The target is a nucleotidyltransferase substrate binding protein from a Bacillota bacterium.

Target sequence: MDRLTERLQSAKRALTNLDEALTIEIPSALERDATIKRFELAFEAAWKAVKEYLWVHEGLDLASPKSVIRSCREIGLLSEEQTVTVLRMTDDRNLAVHTYNDALAEEIYSRIREHAILLNHWLKAIYRYF

Starting minibinder sequence: QIREILRSFRNEPVQTMGEQIYRLYDAVRETGDGTAVSLLKDQIEQALEVYDDDLDDDEIRFLNELLDDLDDRAQ

Co-folded model of the target and the binder:
Amino acid sequence: MDRLTERLQSAKRALTNLDEALTIEIPSALERDATIKRFELAFEAAWKAVKEYLWVHEGLDLASPKSVIRSCREIGLLSEEQTVTVLRMTDDRNLAVHTYNDALAEEIYSRIREHAILLNHWLKAIYRYF
Amino acid sequence: QIREILRSFRNEPVQTMGEQIYRLYDAVRETGDGTAVSLLKDQIEQALEVYDDDLDDDEIRFLNELLDDLDDRAQ
């Protein structure tokens, strides 16, 4: 199995796990925090899949999520508006990684359903059957 | 201690992931909740998959030892 296929499968599993966590109607603080971490993992799996796509199909060897996102804009995989939205999602991932308090966690949690949709769209741009 | 081991991980993304795992592990120890154990176990397994290029053999062994400890707690 090639590396891009492995990355796409990992991203699909991560998003499936995130979607499962999002079915919890009234999460406890532990369940909310676990959902945020599943978002972090889904984001990581997604950008690494796109990174591998750019390597295989464009010859680009990129080292960061934002460099991958900007390259997607340059080659037309993302519109300018989509690029802004994906960059904002990256900021939420970075916030989730570095700080924890209940107010910030609630704020980040409130956006995760939108982020899950956006991650799915981003991966469909590189693989239509995602 | 577990925190010191996790801070010895060799690069910044892996160190950050290790600190997140430690916080969850500490919470699992405080609650003893089977749901919390299952969530952390799933997260460690997924981290091993997603960060496979970012982990060396010692780091992989340590995360698998944590999984074994969690399995023992879950029975």
């Amino acid at each position: 199995m090639d590396r891009l296929t492995e990355r796409l499968q990992s991203a699909k599993r991560a998003l499936t796990n995130l979607d499962e966590a999002l079915t919890i109607e009234i999460p406890s603080a532990l369940e909310r925090d676990a959902t945020i971490k599943r978002f972090e993992l889904a984001f990581e799996a997604a950008w690494k899949a796109v990174k591998e796509y750019l390597w295989v199909h464009e010859g680009l060897d990129l080292a960061s999520p934002k460099s991958v996102i900007r390259s997607c804009r340059e080659i037309g995989l993302l519109s300018e508006e989509q690029t802004v939205t994906v960059l904002r999602m990256t900021d939420d991932r970075n916030l989730a990684v570095h700080t924890y308090n209940d107010a910030l966690a609630e704020e980040i949690y409130s956006r995760i359903r939108e982020h899950a949709i956006l991650l799915n769209h981003w991966l469909k741009a590189i693989y239509r059957y995602f | 201690q577990i925190r010191e081991i996790l801070r010895s991980f060799r690069n910044e993304p892996v160190q950050t992931m290790g600190e997140q795992i430690y916080r969850l592990y500490d919470a699992v120890r405080e609650t003893g909740d089977g749901t919390a154990v299952s969530l952390l176990k799933d997260q460690i397994e997924q981290a091993l998959e997603v960060y496979d290029d970012d982990l060396d053999d010692d780091e992989i062994r340590f995360l698998n030892e944590l999984l074994d400890d969690l399995d023992d707690r879950a029975q």

All structures and outcomes here are computed predictions, not laboratory measurements.

Trial 1 makes three mutations in the binder, Arg23Ala, Thr35Ile and Tyr51Asn, and predicted binding is much weaker. The comparison is always with the template, the best design so far, which here is the starting sequence. In it, binder Tyr51 rests against target Glu44, binder Arg23 lies against target Tyr100 near the like-charged Lys37, and binder Thr35 has no steady contact. The variant cannot be placed reliably on the target. Losing the large side chain at 51 or 23 may be responsible, but the effects cannot be separated.

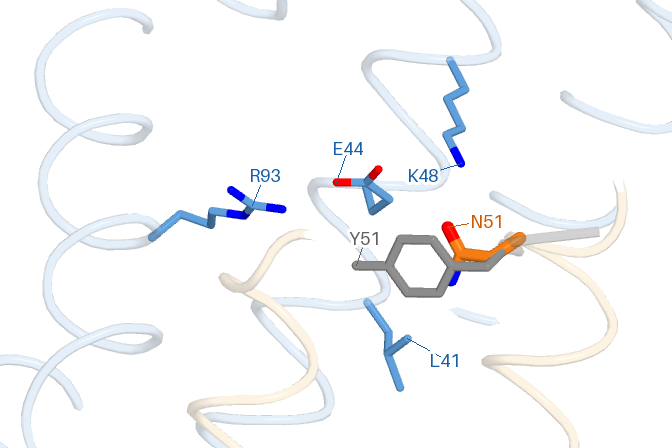
Tyr51Asn overlaid on the template's pose, with the old side chain gray, the new one orange, and target Leu41, Glu44, Lys48 and Arg93 blue. Each close-up shows one of several predicted models, with close polar atoms joined by dashes; a bond that most other predictions lack is treated as absent in the text.

Trial 2 is Glu49Met alone, which is predicted to be damaging. Glu49, on helix 3 of the binder, touches and hydrogen bonds to target Ser10 and forms a salt bridge with target Arg13. Methionine has a similar reach but is uncharged and a poor hydrogen bond partner, and no dependable binding mode emerges for the variant. This part of the target seems to want a carboxylate.

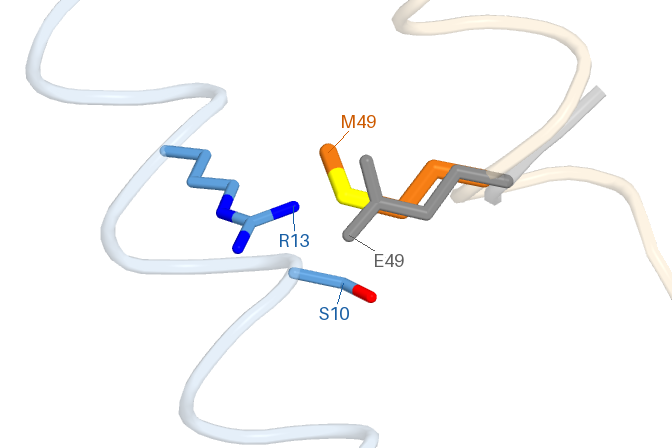
Glu49Met beside target Ser10 and Arg13.

With Arg23Leu, Leu39Gln and Asp53Lys in trial 3, predicted binding is weaker. In the template, binder Asp53 pairs with target Arg3 and Arg7, so a lysine would bring positive charge to an already positive patch. Glutamine at 39 puts a polar group where leucine touches target Ala34, and leucine at 23 may not reach target Tyr100. Charge reversal is a plausible cause, although the variant's position on the target is too uncertain to confirm it.

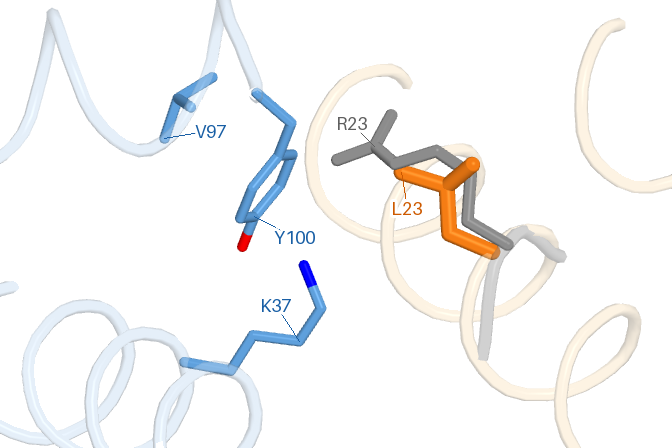
Arg23Leu overlaid on the template's pose, near target Lys37, Val97 and Tyr100.

Trial 4 pairs Asp42Tyr with Asp53Tyr and is predicted to be severely damaging. Both binder aspartates form salt bridges, Asp42 with target Arg38 and Asp53 with target Arg3 and Arg7. Tyrosine is bulky and neutral, so it cannot reproduce that charge pairing. This may be why the variant has no well-defined place on the target.

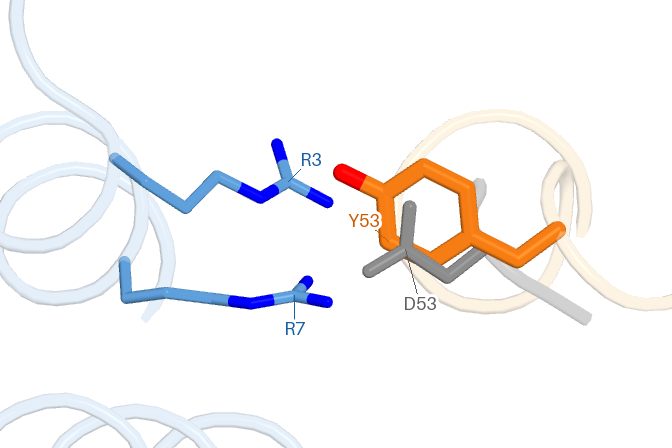
Asp53Tyr overlaid on the template's pose, with target Arg3 and Arg7.

Trial 5 combines Ala36Asp, Glu49Met and Val50Pro, giving far weaker predicted binding. Binder Val50 sits against target Glu44 and Ala45 while its backbone hydrogen bonds to target Arg7 and Lys48, an arrangement that proline could upset by distorting the helix. Ala36Asp adds a charge where the binder grazes target Leu30, and Glu49Met is already unfavorable alone. No reliable complex is predicted, so the cost of each remains unclear.

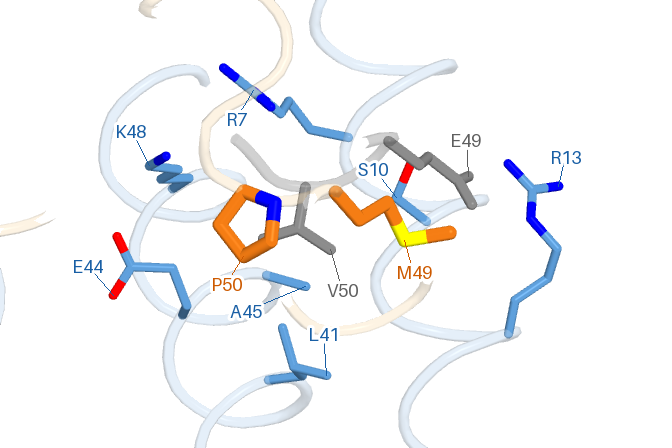
Glu49Met and Val50Pro overlaid on the template's pose, among target Arg7, Ser10, Arg13, Glu44, Ala45 and Lys48.

Trial 6 is Gln43Leu, and it is predicted to be advantageous. Binder Gln43 touches only target Lys37, whereas leucine lies against Lys37, Arg38 and Leu41, although binder Gln46 gives up its own contact with Leu41. Lysine and arginine have long hydrocarbon stems beneath their charged tips. Together with Leu41, these probably offer a surface that suits leucine better than an amide. This variant becomes the template.

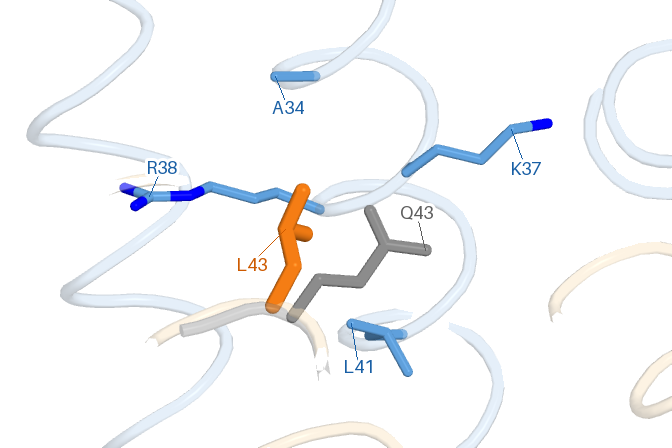
Gln43Leu with target Ala34, Lys37, Arg38 and Leu41.

Trial 7 introduces Pro13Tyr, Leu24Phe and Asp42Asn, and predicted binding is much stronger. On binder helix 2, Pro13 has no steady contact, but tyrosine reaches target Arg93 and Val97. Binder Leu24 touches target Leu30 in the template, and the larger phenylalanine covers Ala34 as well. On helix 3, Asn42 trades the salt bridge with target Arg38 for hydrogen bonds to Arg38 and Asn17.

The neighbors adjust too: binder Leu39 gains target Leu30, binder Gln46 regains target Leu41, and binder Leu43 loses target Lys37 and Arg38. Broader nonpolar coverage and an amide that can both donate and accept hydrogen bonds may each help, but no single mutation can be credited. All three pass into the template.

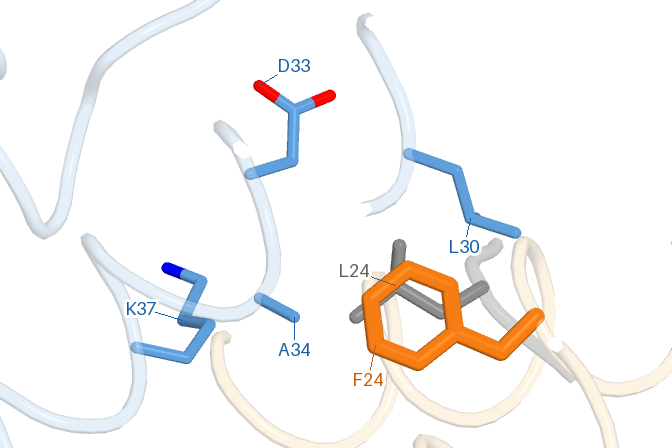
Leu24Phe with target Leu30, Asp33, Ala34 and Lys37.

In trial 8, Gln20His and Val50Ile together are predicted to be damaging. Binder His20 keeps glutamine's contact with target Lys37 and adds Asp33. Binder Ile50 touches target Leu41, Glu44 and Ala45 just as valine does, and adds a backbone hydrogen bond to Arg7. Other contacts appear as well, but binder Leu39 loses target Leu30 and Ala34, and binder Asn42 loses its hydrogen bond to target Arg38. The larger side chains may shift the binder enough that these losses outweigh the gains.

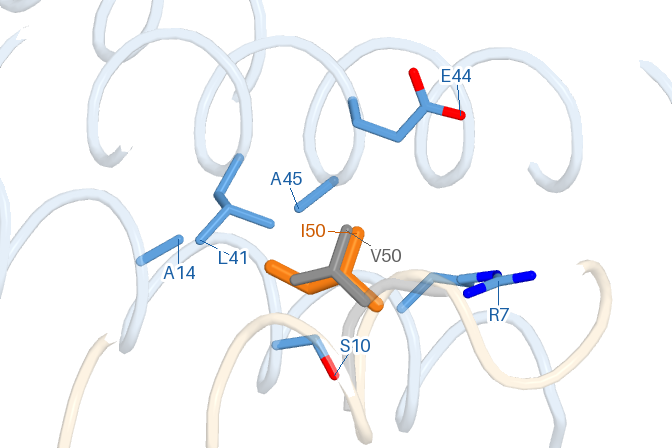
Val50Ile among target Arg7, Ser10, Ala14, Leu41, Glu44 and Ala45.

Trial 9 tests Ala47Phe, and predicted binding is far weaker. Binder Ala47 only brushes target Leu41, while phenylalanine presses against it. Elsewhere, binder Gln20 gains hydrogen bonds and Leu43 recovers target Lys37, but Phe24 loses target Ala34. These contacts do not explain so large a drop. One possibility is that the ring is too big for the space between the helices.

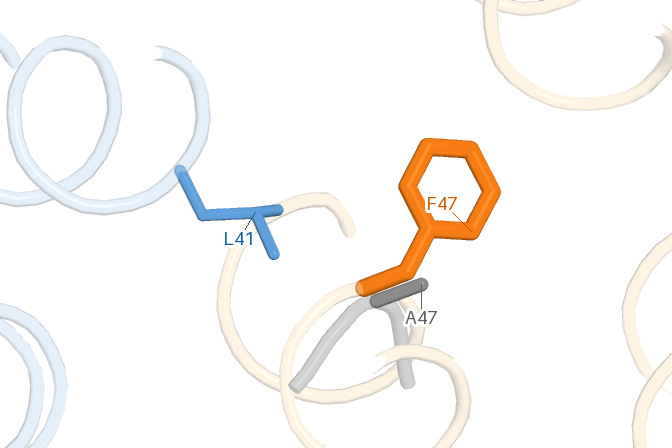
Ala47Phe beside target Leu41.

Leu40Thr and Glu49Asp make up trial 10, which is predicted to be advantageous. Binder position 40 has no steady target contact before or after. Binder Asp49 keeps the hydrogen bond to target Ser10 and the salt bridge with Arg13, though it no longer nestles against Ser10, and binder Gln46 loses its hydrogen bond to target Asn17. The contacts offer no clear reason for the gain. A shorter acid may hold the same partners with less flexibility to give up, or Thr40 may act indirectly. The template takes both mutations.

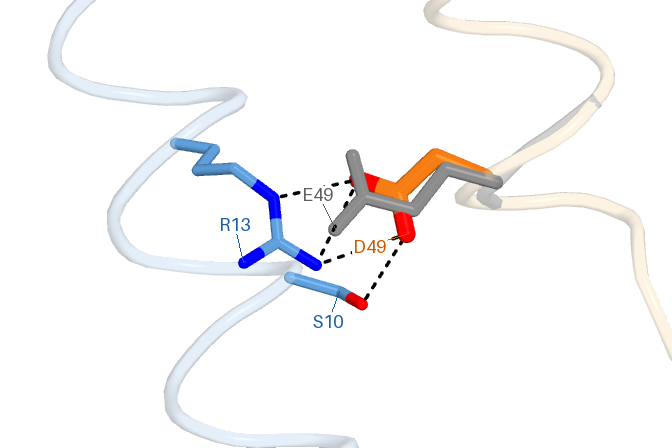
Glu49Asp beside target Ser10 and Arg13.

Trial 11 brings Phe24His, Gln46Asn and Ala47Pro, a set predicted to be highly damaging. Histidine is more polar than the phenylalanine that covers target Leu30 and Ala34, and asparagine is shorter than the glutamine that spans target Asn17 and Leu41. Proline at 47 also removes a backbone hydrogen bond donor within binder helix 3. Any of these could explain why no trustworthy complex emerges.

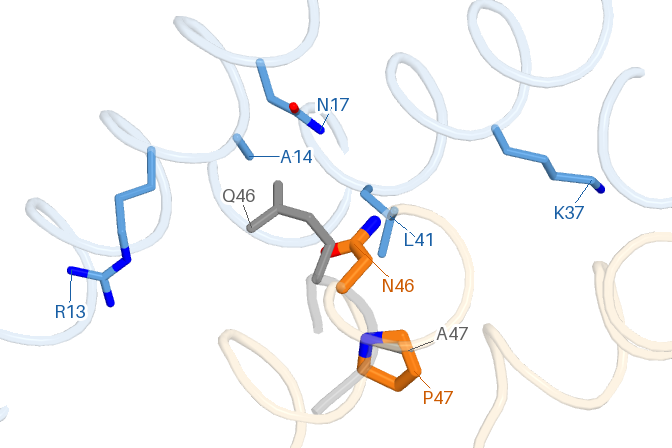
Gln46Asn and Ala47Pro overlaid on the template's pose, near target Arg13, Ala14, Asn17, Lys37 and Leu41.

After Asn42Gln, Tyr51Phe and Asp53Asn in trial 12, predicted binding is much weaker. Binder Gln42 still hydrogen bonds to target Arg38 but misses Asn17. Binder Phe51 keeps the ring against target Leu41 and Glu44 but lacks tyrosine's hydrogen bond to Arg93. Binder Asn53 forfeits the salt bridges with target Arg3 and Arg7, and its neighbor Asp52 lets go of Arg3 too. Asparagine is nearly the shape of aspartate, so that local loss of contact probably reflects the missing charge, though its share of the outcome is not isolated.

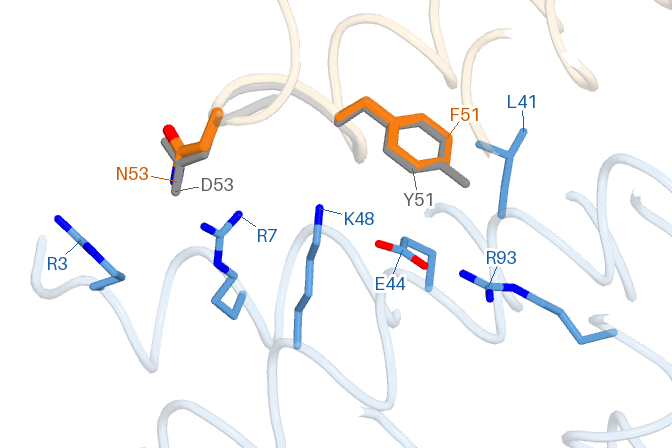
Tyr51Phe and Asp53Asn with target Arg3, Arg7, Leu41, Glu44, Lys48 and Arg93.

Trial 13 applies Gly32Lys, Asp49Glu and Val50Ile and is predicted to be very damaging. Binder position 32 lies in a loop with no steady target contact, where glycine may permit a turn that lysine makes less easily. Glu49 resumes its earlier contacts, and Ile50 again adds a backbone hydrogen bond to target Arg7. Binder Gln20 gains hydrogen bonds, but binder Met17 comes off target Lys37 and Leu41, and binder Leu39 comes off target Leu30. Both Ile50 variants thus lose packing at distant sites, which suggests, without proving, that valine fits better.

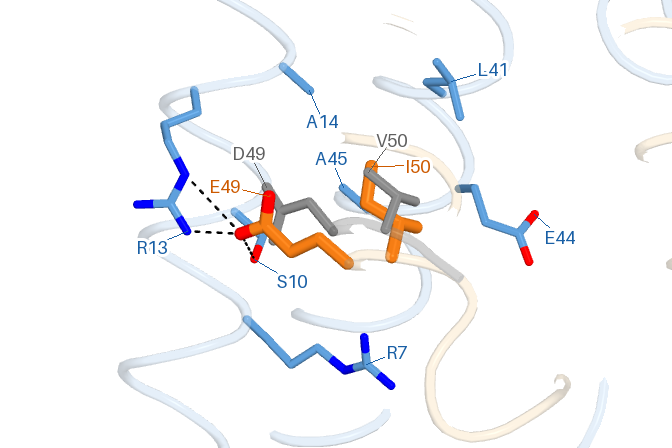
Val50Ile and Asp49Glu among target Arg7, Ser10, Arg13, Leu41, Glu44 and Ala45.

Trial 14, Arg23Trp, is predicted to be tolerated, with about the same result as the template. Binder Arg23 no longer has a steady target contact at this stage, and tryptophan finds none either. A large change in size and charge presumably matters little when neither side chain engages the target. The template keeps arginine.

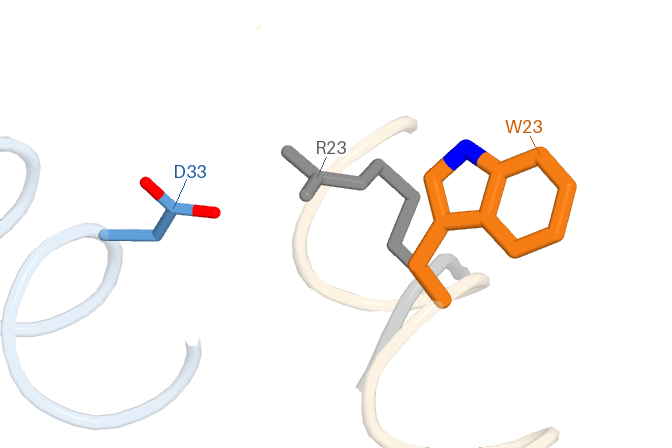
Arg23Trp with target Asp33.

Trial 15 makes Tyr13Lys, Gln20Tyr and Leu39Ala, and predicted binding weakens sharply. Binder Lys13 still touches target Val97 and gains a salt bridge with Glu44, but it puts a positive charge beside target Arg93, where the tyrosine ring rests in the template. Binder Tyr20 adds target Asp33 to its contact with Lys37, while Ala39 loses leucine's hold on target Leu30 and Ala34. Repulsion and lost nonpolar contact probably outweigh the additions.

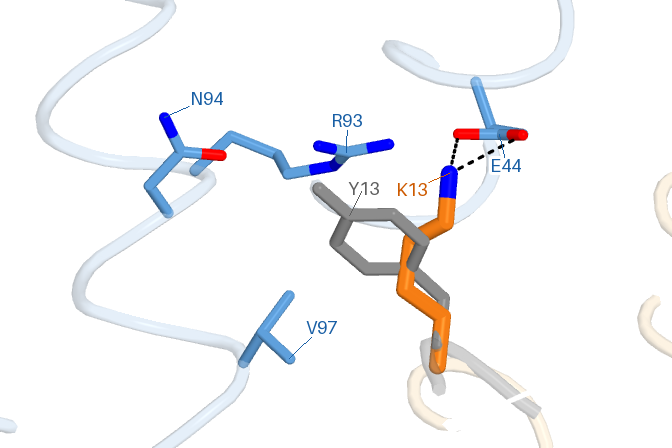
Tyr13Lys with target Glu44, Arg93, Asn94 and Val97.

In trial 16, Tyr51Lys alone is predicted to be severely damaging. Binder Tyr51 lays its ring on target Leu41 and Glu44 and hydrogen bonds to Arg93. Lysine might seem a good partner for Glu44, yet the variant has no reliable placement. The likely reasons are the loss of the flat ring and the arrival of positive charge near target Lys48 and Arg93.

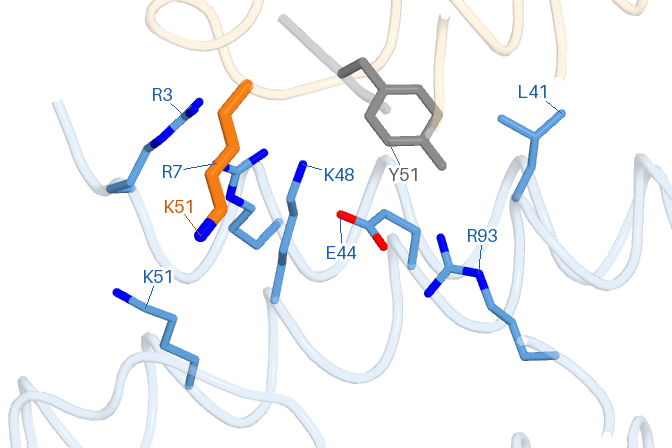
Tyr51Lys overlaid on the template's pose, near target Leu41, Glu44, Lys48 and Arg93.

Trial 17 tests Tyr51Phe alone, and predicted binding is essentially unchanged. Phenylalanine preserves the contact with target Leu41 and Glu44 and drops only the hydrogen bond to Arg93, so the ring appears to matter more than the hydroxyl. This also points to Asn42Gln, Asp53Asn or the combination as the source of the loss in trial 12. The template retains tyrosine.

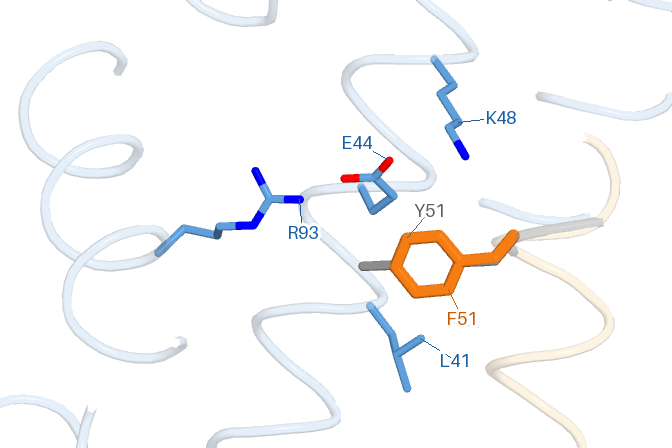
Tyr51Phe with target Leu41, Glu44, Lys48 and Arg93.

The best design overall is the one from trial 10, with much stronger predicted binding than the start. It carries Pro13Tyr, Leu24Phe, Leu40Thr, Asp42Asn, Gln43Leu and Glu49Asp.

Final sequence: QIREILRSFRNEYVQTMGEQIYRFYDAVRETGDGTAVSLTKNLIEQALDVYDDDLDDDEIRFLNELLDDLDDRAQ

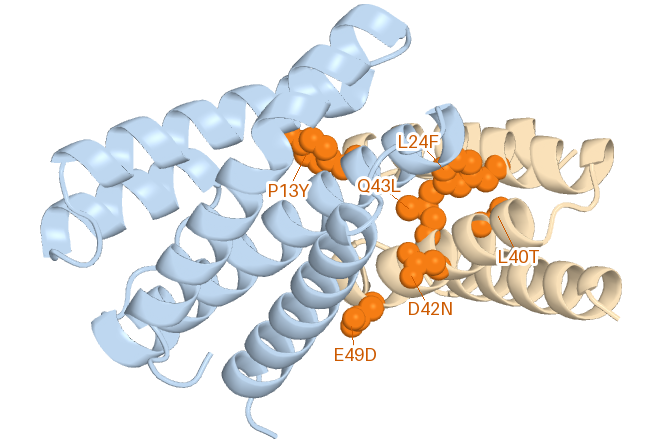
The final complex, with the target pale blue, the binder pale orange, and side chains that differ from the start as orange spheres.

For this target, the predictions favor an acidic stretch on binder helix 3 beside a band of nonpolar contacts. Binder Asp49 meets target Ser10 and Arg13, Asp52 and Asp53 meet target Arg3 and Arg7, and Asp54 meets target Lys48. Around target Leu41 and Glu44, the favored binder has valine at 50, an aromatic ring at 51, glutamine at 46 and a small residue at 47, with asparagine at 42 bridging target Asn17 and Arg38. Leucine is preferred to glutamine at 43, although its contacts do not persist in the final complex.

The favored design also covers target Leu30 and Ala34 with the large hydrophobic side chains of binder Phe24 and Leu39, and target Arg93 and Val97 with the ring of binder Tyr13. Binder Thr16, Met17 and Gln20 complete the contact along helix 2. The predictions argue against a bulky ring at 47, lysine at 51 and loss of the acid at 49. On the less direct evidence of combined mutations, they also discourage removing the charge at 53, shrinking 39, placing lysine at 13 or isoleucine at 50, and putting proline in helix 3.